# Side-chain swaps in a minibinder against a bacterial Cupin 2 conserved barrel domain protein

The target was a bacterial Cupin 2 conserved barrel domain protein.

Target sequence: MIQLFNINEKFEKVSEYWSPKIAGELNGQYVKLVKAKGEMIWHSHDDEDELFMIFKGTFVMDFRDHSATVKAGDVLIVPRGVEHRPRTEGEEEVWLILFEPKATKHTGNIEHEMTKHEQDWI

Starting binder sequence: MSEIKKEVLDFLEKAIQEGNFDSSTKRVLIMLYQKVRASNKSDEELKELLEKYKKFVEAVKAAQQ

All structures and binding outcomes described here were predicted by computation, and none was measured.

## Step 1: Glu13Leu/Ser23Asp

In the starting binder, Glu13 in helix 1 rested against target Ile41. Ser23 in helix 2 hydrogen-bonded to target His45 and Asp47 and lay against Glu48. The paired swap was predicted to be damaging, so the starting design remained the parent sequence. Leu13 only grazed Ile41. Asp23 bonded to the backbone of target Asp46, Asp47 and Glu48, but brought a negative charge close to their acidic side chains. Repulsion was a likely cost, although the swaps were not separated.

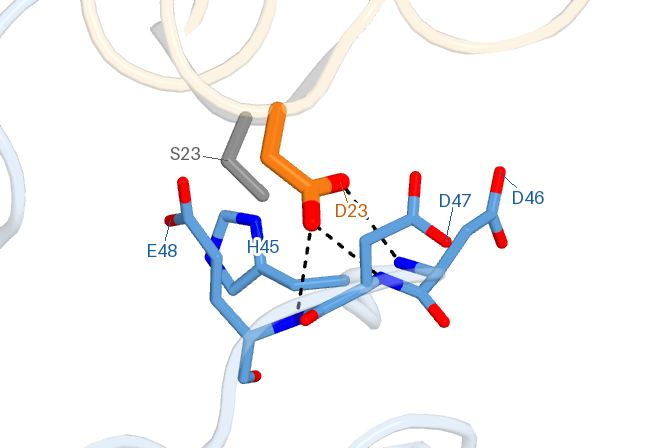
Ser23Asp with target His45, Asp46, Asp47 and Glu48, showing the old side chain in gray, the new one in orange and target residues in blue. Dashes in these pictures mark polar contacts in a single prediction; the description keeps to bonds found in a majority of the models.

## Step 2: Asp22Tyr/Phe56Val

Binder Asp22, in a loop, sat near the like charges of target Asp47 and Glu111, while Phe56 in helix 3 covered target Ile110, Glu111 and Met114. This pair was predicted to be damaging and was dropped. Tyr22 lay along target Lys105, His106 and Thr107, but Val56 reached only Met114, and binder Ser23 lost its bonds to Asp47. These losses may have outweighed any relief from charge repulsion.

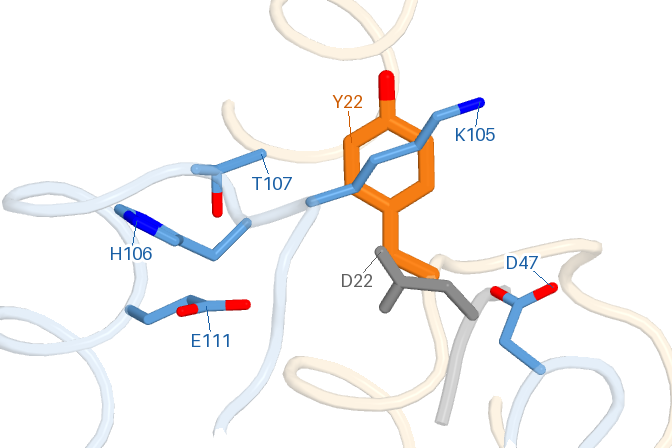
Asp22Tyr with target Asp47, Lys105, His106, Thr107 and Glu111.

## Step 3: Ser23Gln/Val60Leu

This step lengthened binder Ser23, the partner of target His45 and Asp47, and Val60 in helix 3, which skimmed target Thr107 and Ile110. The combination was predicted to be severely damaging, and the parent sequence stood. No reliable placement of the binder emerged, so contacts could not explain the result.

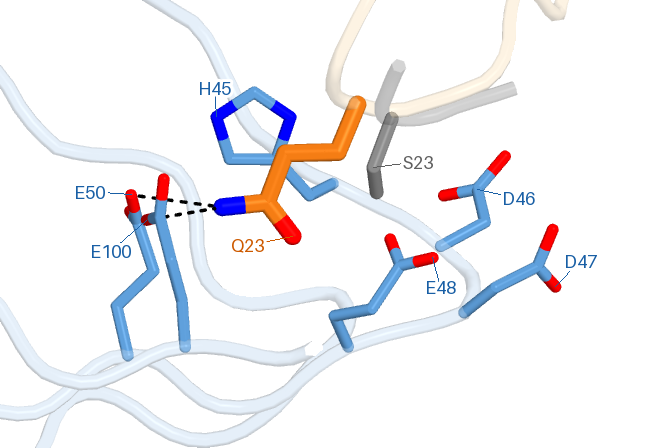
Ser23Gln with target His45, Asp46, Asp47, Glu48, Glu50 and Glu100.

## Step 4: Val28Thr

Val28 in binder helix 2 sat against target Glu111 and Thr115. Threonine, similar in shape but polar, was predicted to be tolerated, with no clear gain, and was not adopted. It made only faint contact with target Glu111, Met114 and Thr115, suggesting that the valine's packing contributed little.

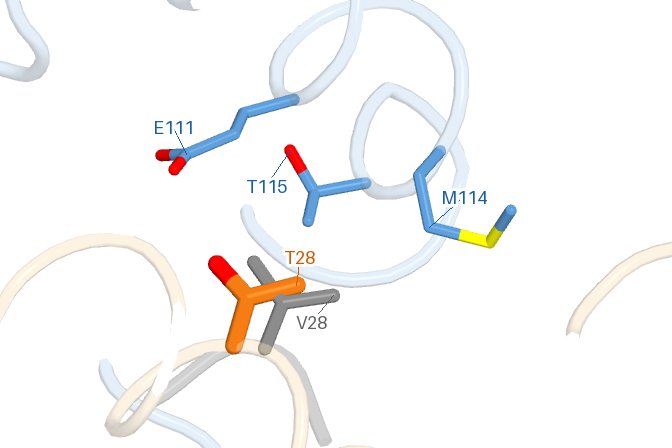
Val28Thr with target Glu111, Met114 and Thr115.

## Step 5: Lys35Arg

Lys35 in binder helix 2 formed salt bridges with target Glu16 and Glu118 and a hydrogen bond with Ser19. The swap was predicted to be neutral, and lysine stayed. Arginine reproduced the same interactions, so either positive side chain appeared to suit these acidic neighbors.

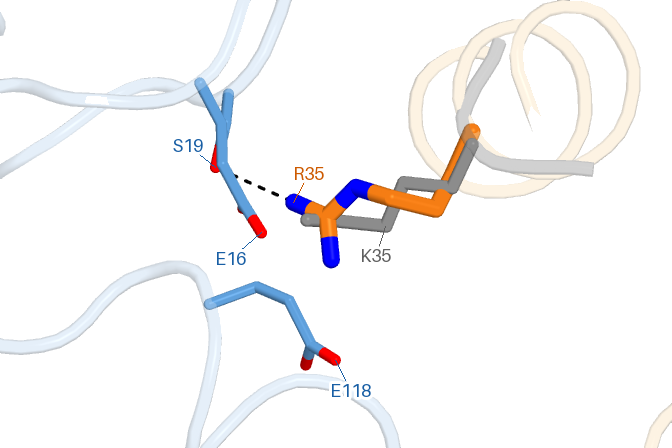
Lys35Arg with target Glu16, Ser19 and Glu118.

## Step 6: Gln34Met/Gln64Met

Binder Gln34 in helix 2 lay against target Trp18 and Met40 and hydrogen-bonded to the backbone of Glu39. Gln64 in helix 3 scarcely reached target Thr107. Together, the swaps were predicted to be strongly advantageous, and both entered the parent sequence.

Met34 gave up the hydrogen bond but stayed against Trp18 and Met40, while Met64 remained marginal. A flexible, nonpolar side chain plausibly suited these aromatic and sulfur-containing neighbors better than an amide, which is costly to remove from water. This step alone could not apportion the gain.

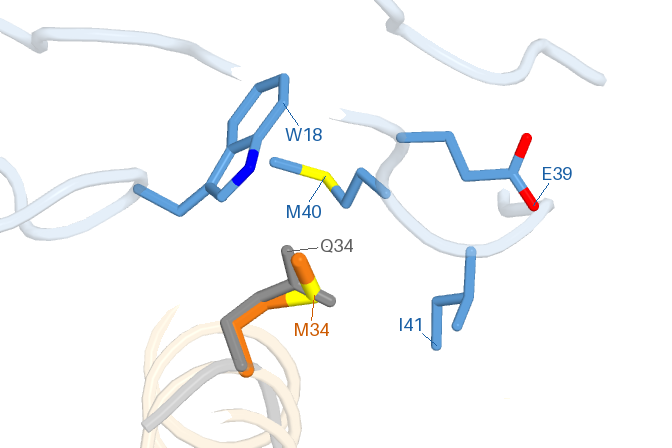
Gln34Met with target Trp18, Glu39, Met40 and Ile41.

## Step 7: Asp22His/Ser23Trp

Binder Asp22 lay near target Asp47 and Glu111, and the adjacent Ser23 bonded to target His45 and Asp47. Replacing both with ring-bearing residues was predicted to be severely damaging, and neither swap was kept. His22 made little contact. Trp23 spread onto target Glu100, Pro101 and Lys102 but lacked the serine's side-chain hydrogen bonds, and binder Arg27 lost its salt bridge to target Glu48. The added bulk probably disturbed this polar network.

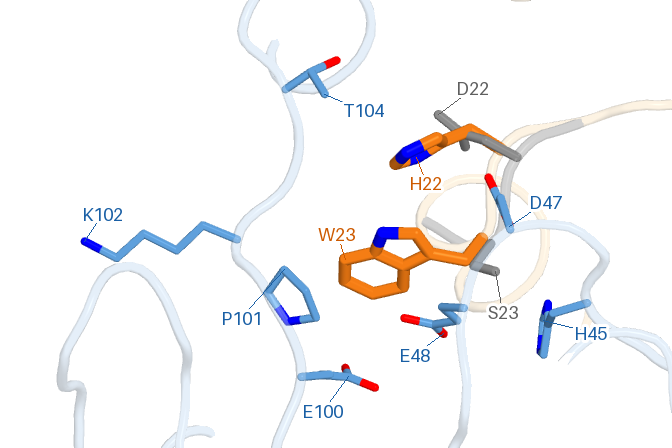
Asp22His/Ser23Trp with target His45, Asp47, Glu48, Glu100, Pro101, Lys102 and Thr104.

## Step 8: Ile16Val

Ile16 in binder helix 1 leaned on target Ile41. Shortening it by one carbon was predicted to be advantageous, and Val16 was carried forward. Valine met the same target residue. It may have fitted more comfortably, but the contacts revealed no clear cause.

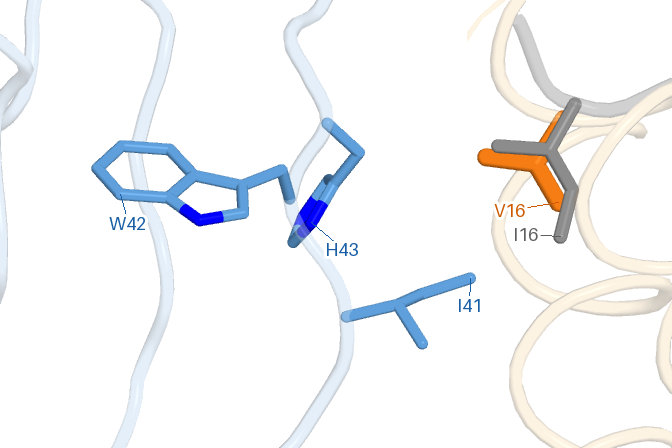
Ile16Val with target Ile41, Trp42 and His43.

## Step 9: Ser24Gln/Ala63Leu

Binder Ser24 in helix 2 touched target Ala103 and hydrogen-bonded to Glu111. Ala63 in helix 3 lay against target His106 and bonded to it through the backbone. The swaps were predicted to be tolerated without benefit, leaving the parent sequence unchanged. Gln24 bonded to target Thr104 instead, Leu63 met target Thr107 and Ile110, and binder Ala59 lost contact with Ile110. Gains and losses seemed to balance.

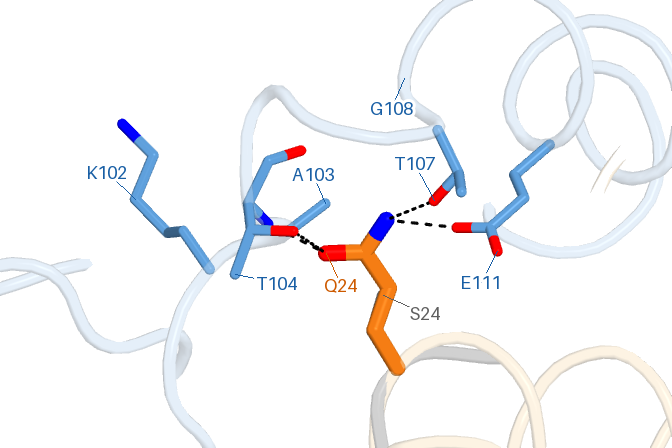
Ser24Gln with target Ala103, Thr104, Thr107 and Glu111.

## Step 10: Arg27Pro/Ala63Ile

Arg27 in binder helix 2 formed salt bridges with target Glu48 and Glu100 and bonded to the backbone of Pro101, while Ala63 contacted target His106. The pair was discarded after being predicted to be severely damaging. Pro27 merely brushed target His45, and binder Ser23 lost its hold on that histidine. Ile63 met Thr107 and Ile110, as leucine had in step 9. Proline was therefore the likelier cause, since it removed the positive charge and can distort a helix.

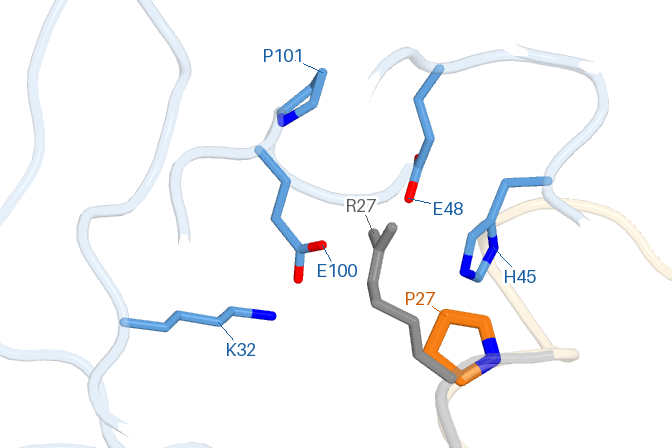
Arg27Pro with target Lys32, His45, Glu48, Glu100 and Pro101.

## Step 11: Ser24Gln/Val28Ile

Binder Ser24 contacted target Ala103 and Glu111, and Val28, a helical turn away, contacted target Glu111 and Thr115. Enlarging both was predicted to be neutral, and the parent sequence was retained. The binder shifted, bringing Gln24 against target Thr104, Thr107 and Glu118, and Ile28 against Thr107, Met114, Thr115 and Glu118. Binder Arg27 gained a salt bridge to Glu118, whereas binder Thr25 lost its bonds to Glu111. This surface apparently allowed alternative arrangements of similar quality.

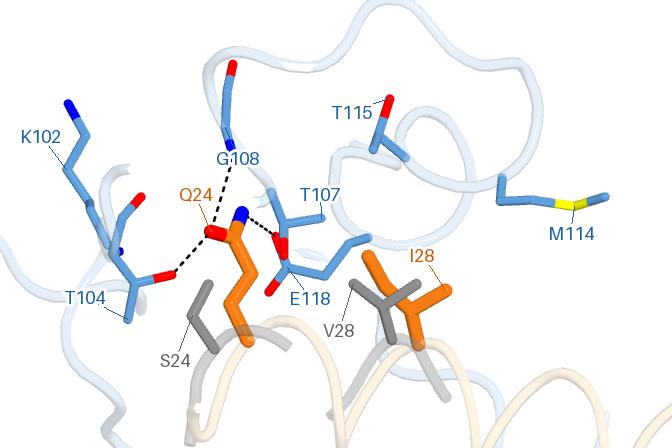
Ser24Gln/Val28Ile with target Thr104, Thr107, Met114, Thr115 and Glu118.

## Step 12: Ser23Asn/Phe56Tyr

In the parent sequence, Ser23 bonded to target His45 and Asp47, and Phe56 covered target Ile110, Glu111 and Met114. These swaps were predicted to be severely damaging and were rejected. Asn23 bonded to His45 and Glu48 but no longer to Asp47. Tyr56 lost contact with Glu111, and binder Thr25 lost its bonds to that residue. Either swap could have been responsible.

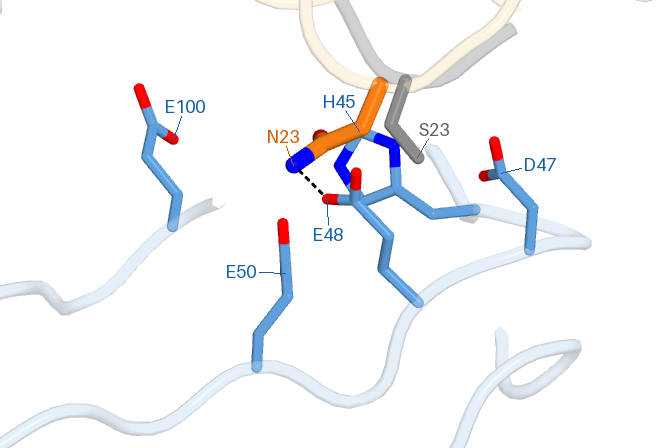
Ser23Asn with target His45, Asp47, Glu48, Glu50 and Glu100.

## Step 13: Glu13Trp/Ser23Asn

The same swap of binder Ser23, beside target His45 and Asp47, was combined with one at Glu13, which rested on target Ile41. The result was predicted to be severely damaging, and the parent sequence stood. Trp13 kept the Ile41 contact, while Asn23 again exchanged Asp47 for Glu48 as a bonding partner. The recurrence pointed toward asparagine as the problem, without isolating it.

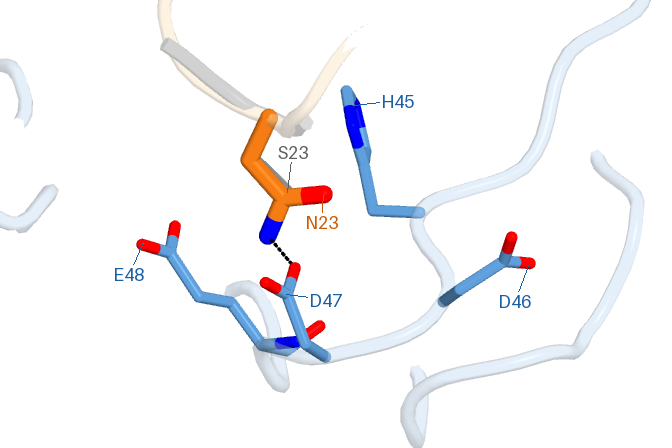
Ser23Asn with target His45, Asp46, Asp47 and Glu48.

## Step 14: Ile30Leu/Leu32Asn

In binder helix 2, Ile30 lay against target Met40 and His43, and Leu32 against target Met114. The double swap was predicted to be advantageous and became part of the parent sequence.

Leu30 reached target Ile41 as well as Met40 and His43, whereas Asn32 had no persistent target contact. The binder shifted, and its Ser24 and Thr25 traded hydrogen bonds with target Glu111 for bonds with Thr104 and Thr107, respectively. Leucine's different branching, the new seating or both may have helped, so neither swap could be credited alone.

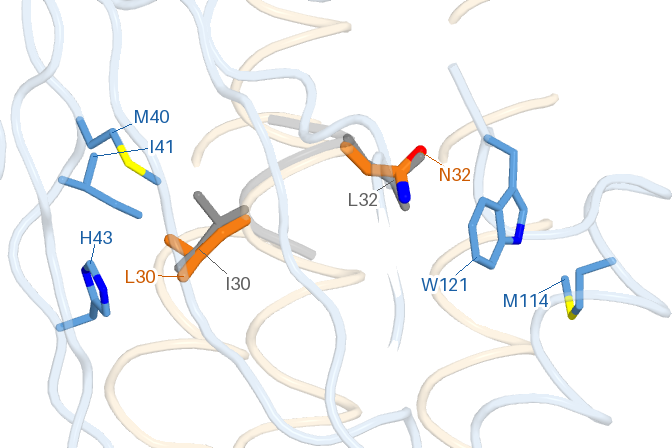
Ile30Leu/Leu32Asn with target Met40, Ile41, His43, Met114 and Trp121.

## Step 15: Ser24Ala/Phe56Leu

Binder Ser24 now touched target Ala103, Thr104 and Thr107 and bonded to the Thr104 backbone. Phe56 still covered target Ile110, Glu111 and Met114. Trimming both was predicted to be damaging, and neither swap was retained. Ala24 lacked the hydrogen bond, Leu56 met target Glu113 and Met114, and binder Ala59 lost contact with Ile110. The missing hydroxyl or poorer coverage of Ile110 could have accounted for the decline.

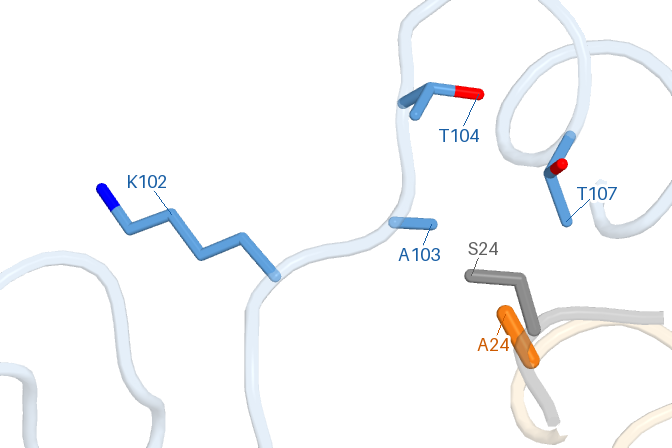
Ser24Ala with target Lys102, Ala103, Thr104 and Thr107.

## Step 16: Met34Gln

Binder Met34, lying against target Trp18 and Met40, was returned to glutamine. This single swap was predicted to be severely damaging, so methionine stayed. Gln34 kept both neighbors and recovered its hydrogen bond to the backbone of target Glu39. Because binder Met64 was unchanged, the reversal isolated position 34 and supported it as the main source of the gain in step 6. Nonpolar packing here appeared to be worth more than the hydrogen bond.

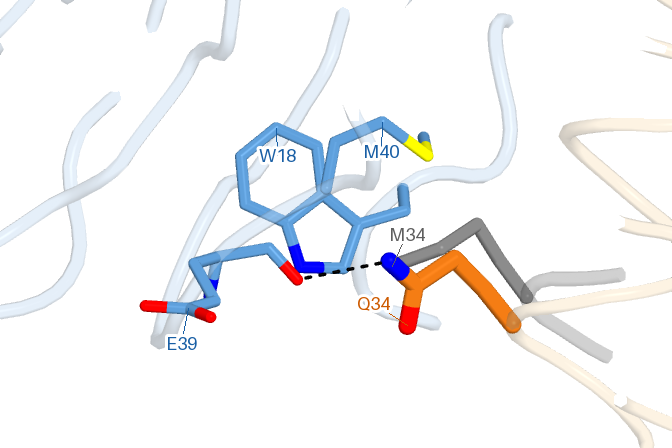
Met34Gln with target Trp18, Glu39 and Met40.

## Step 17: Val28Ile

Val28 of the parent sequence rested on target Glu111. Isoleucine was predicted to be tolerated but no better, and was not adopted. It contacted target Met114 and Thr115 instead, while binder Lys55 lost contact with Met114. As in steps 4 and 11, position 28 seemed insensitive to modest changes.

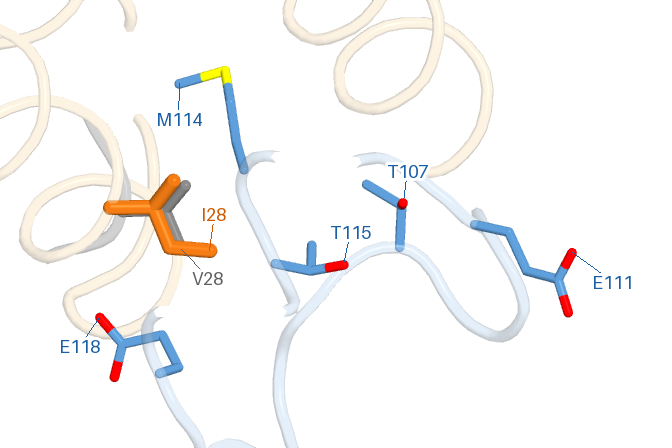
Val28Ile with target Thr107, Glu111, Met114, Thr115 and Glu118.

## Step 18: Ser23Asn/Met34Tyr

This step replaced binder Ser23, bonded to target His45 and Asp47, and Met34, seated on target Trp18 and Met40. Predicted to be severely damaging, the pair was set aside. Asn23 bonded to target His45, Glu48 and Glu100 but not Asp47, and binder Arg27 lost its salt bridge to Glu48. Tyr34 met target Tyr17 and Trp18 but left Met40. Disruption at either site may have contributed.

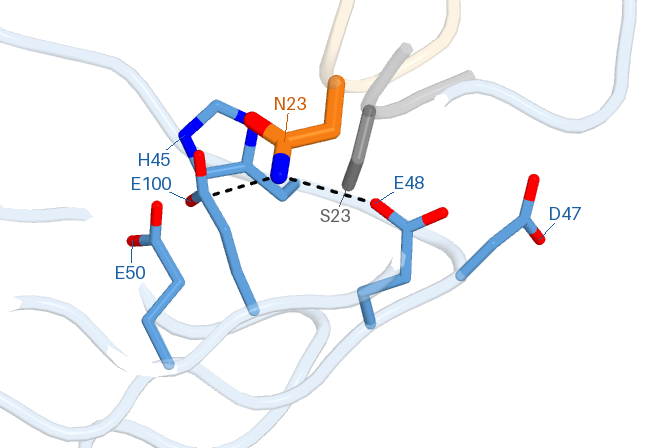
Ser23Asn with target His45, Asp47, Glu48, Glu50 and Glu100.

## Final design: Ile16Val/Ile30Leu/Leu32Asn/Gln34Met/Gln64Met

The best design combined the swaps from steps 6, 8 and 14. Together they were predicted to be strongly advantageous relative to the start, and the interface was modelled with confidence.

Final binder sequence: MSEIKKEVLDFLEKAVQEGNFDSSTKRVLLMNYMKVRASNKSDEELKELLEKYKKFVEAVKAAMQ

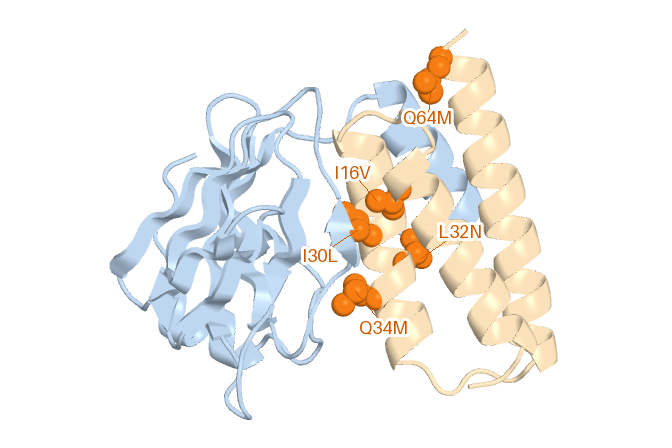
The final complex, with the target in pale blue, the binder in pale orange and side chains that differ from the start as orange spheres.

## What the predictions favored

Binder helix 2 carried most of the interface. The clearest preference was for methionine over glutamine at position 34, against target Trp18 and Met40. Nearby, the predictions favored aliphatic side chains around target Ile41: valine at binder position 16 and leucine at 30, the latter tested only alongside Asn32.

At the target's acidic patch, the favored designs kept a small hydrogen-bonding Ser23 against His45 and Asp47, and a positive Arg27 against Glu48 and Glu100. They also kept an aromatic Phe56 over target Ile110, Glu111 and Met114, and a hydrogen-bonding residue at binder position 24. These preferences were inferred from paired swaps. Binder positions 28 and 35 accepted conservative replacements without gain.

The predictions argued against acidic or larger residues at binder position 23, proline at 27, glutamine or tyrosine at 34, and valine, leucine or tyrosine at 56, although only glutamine at 34 was tested alone.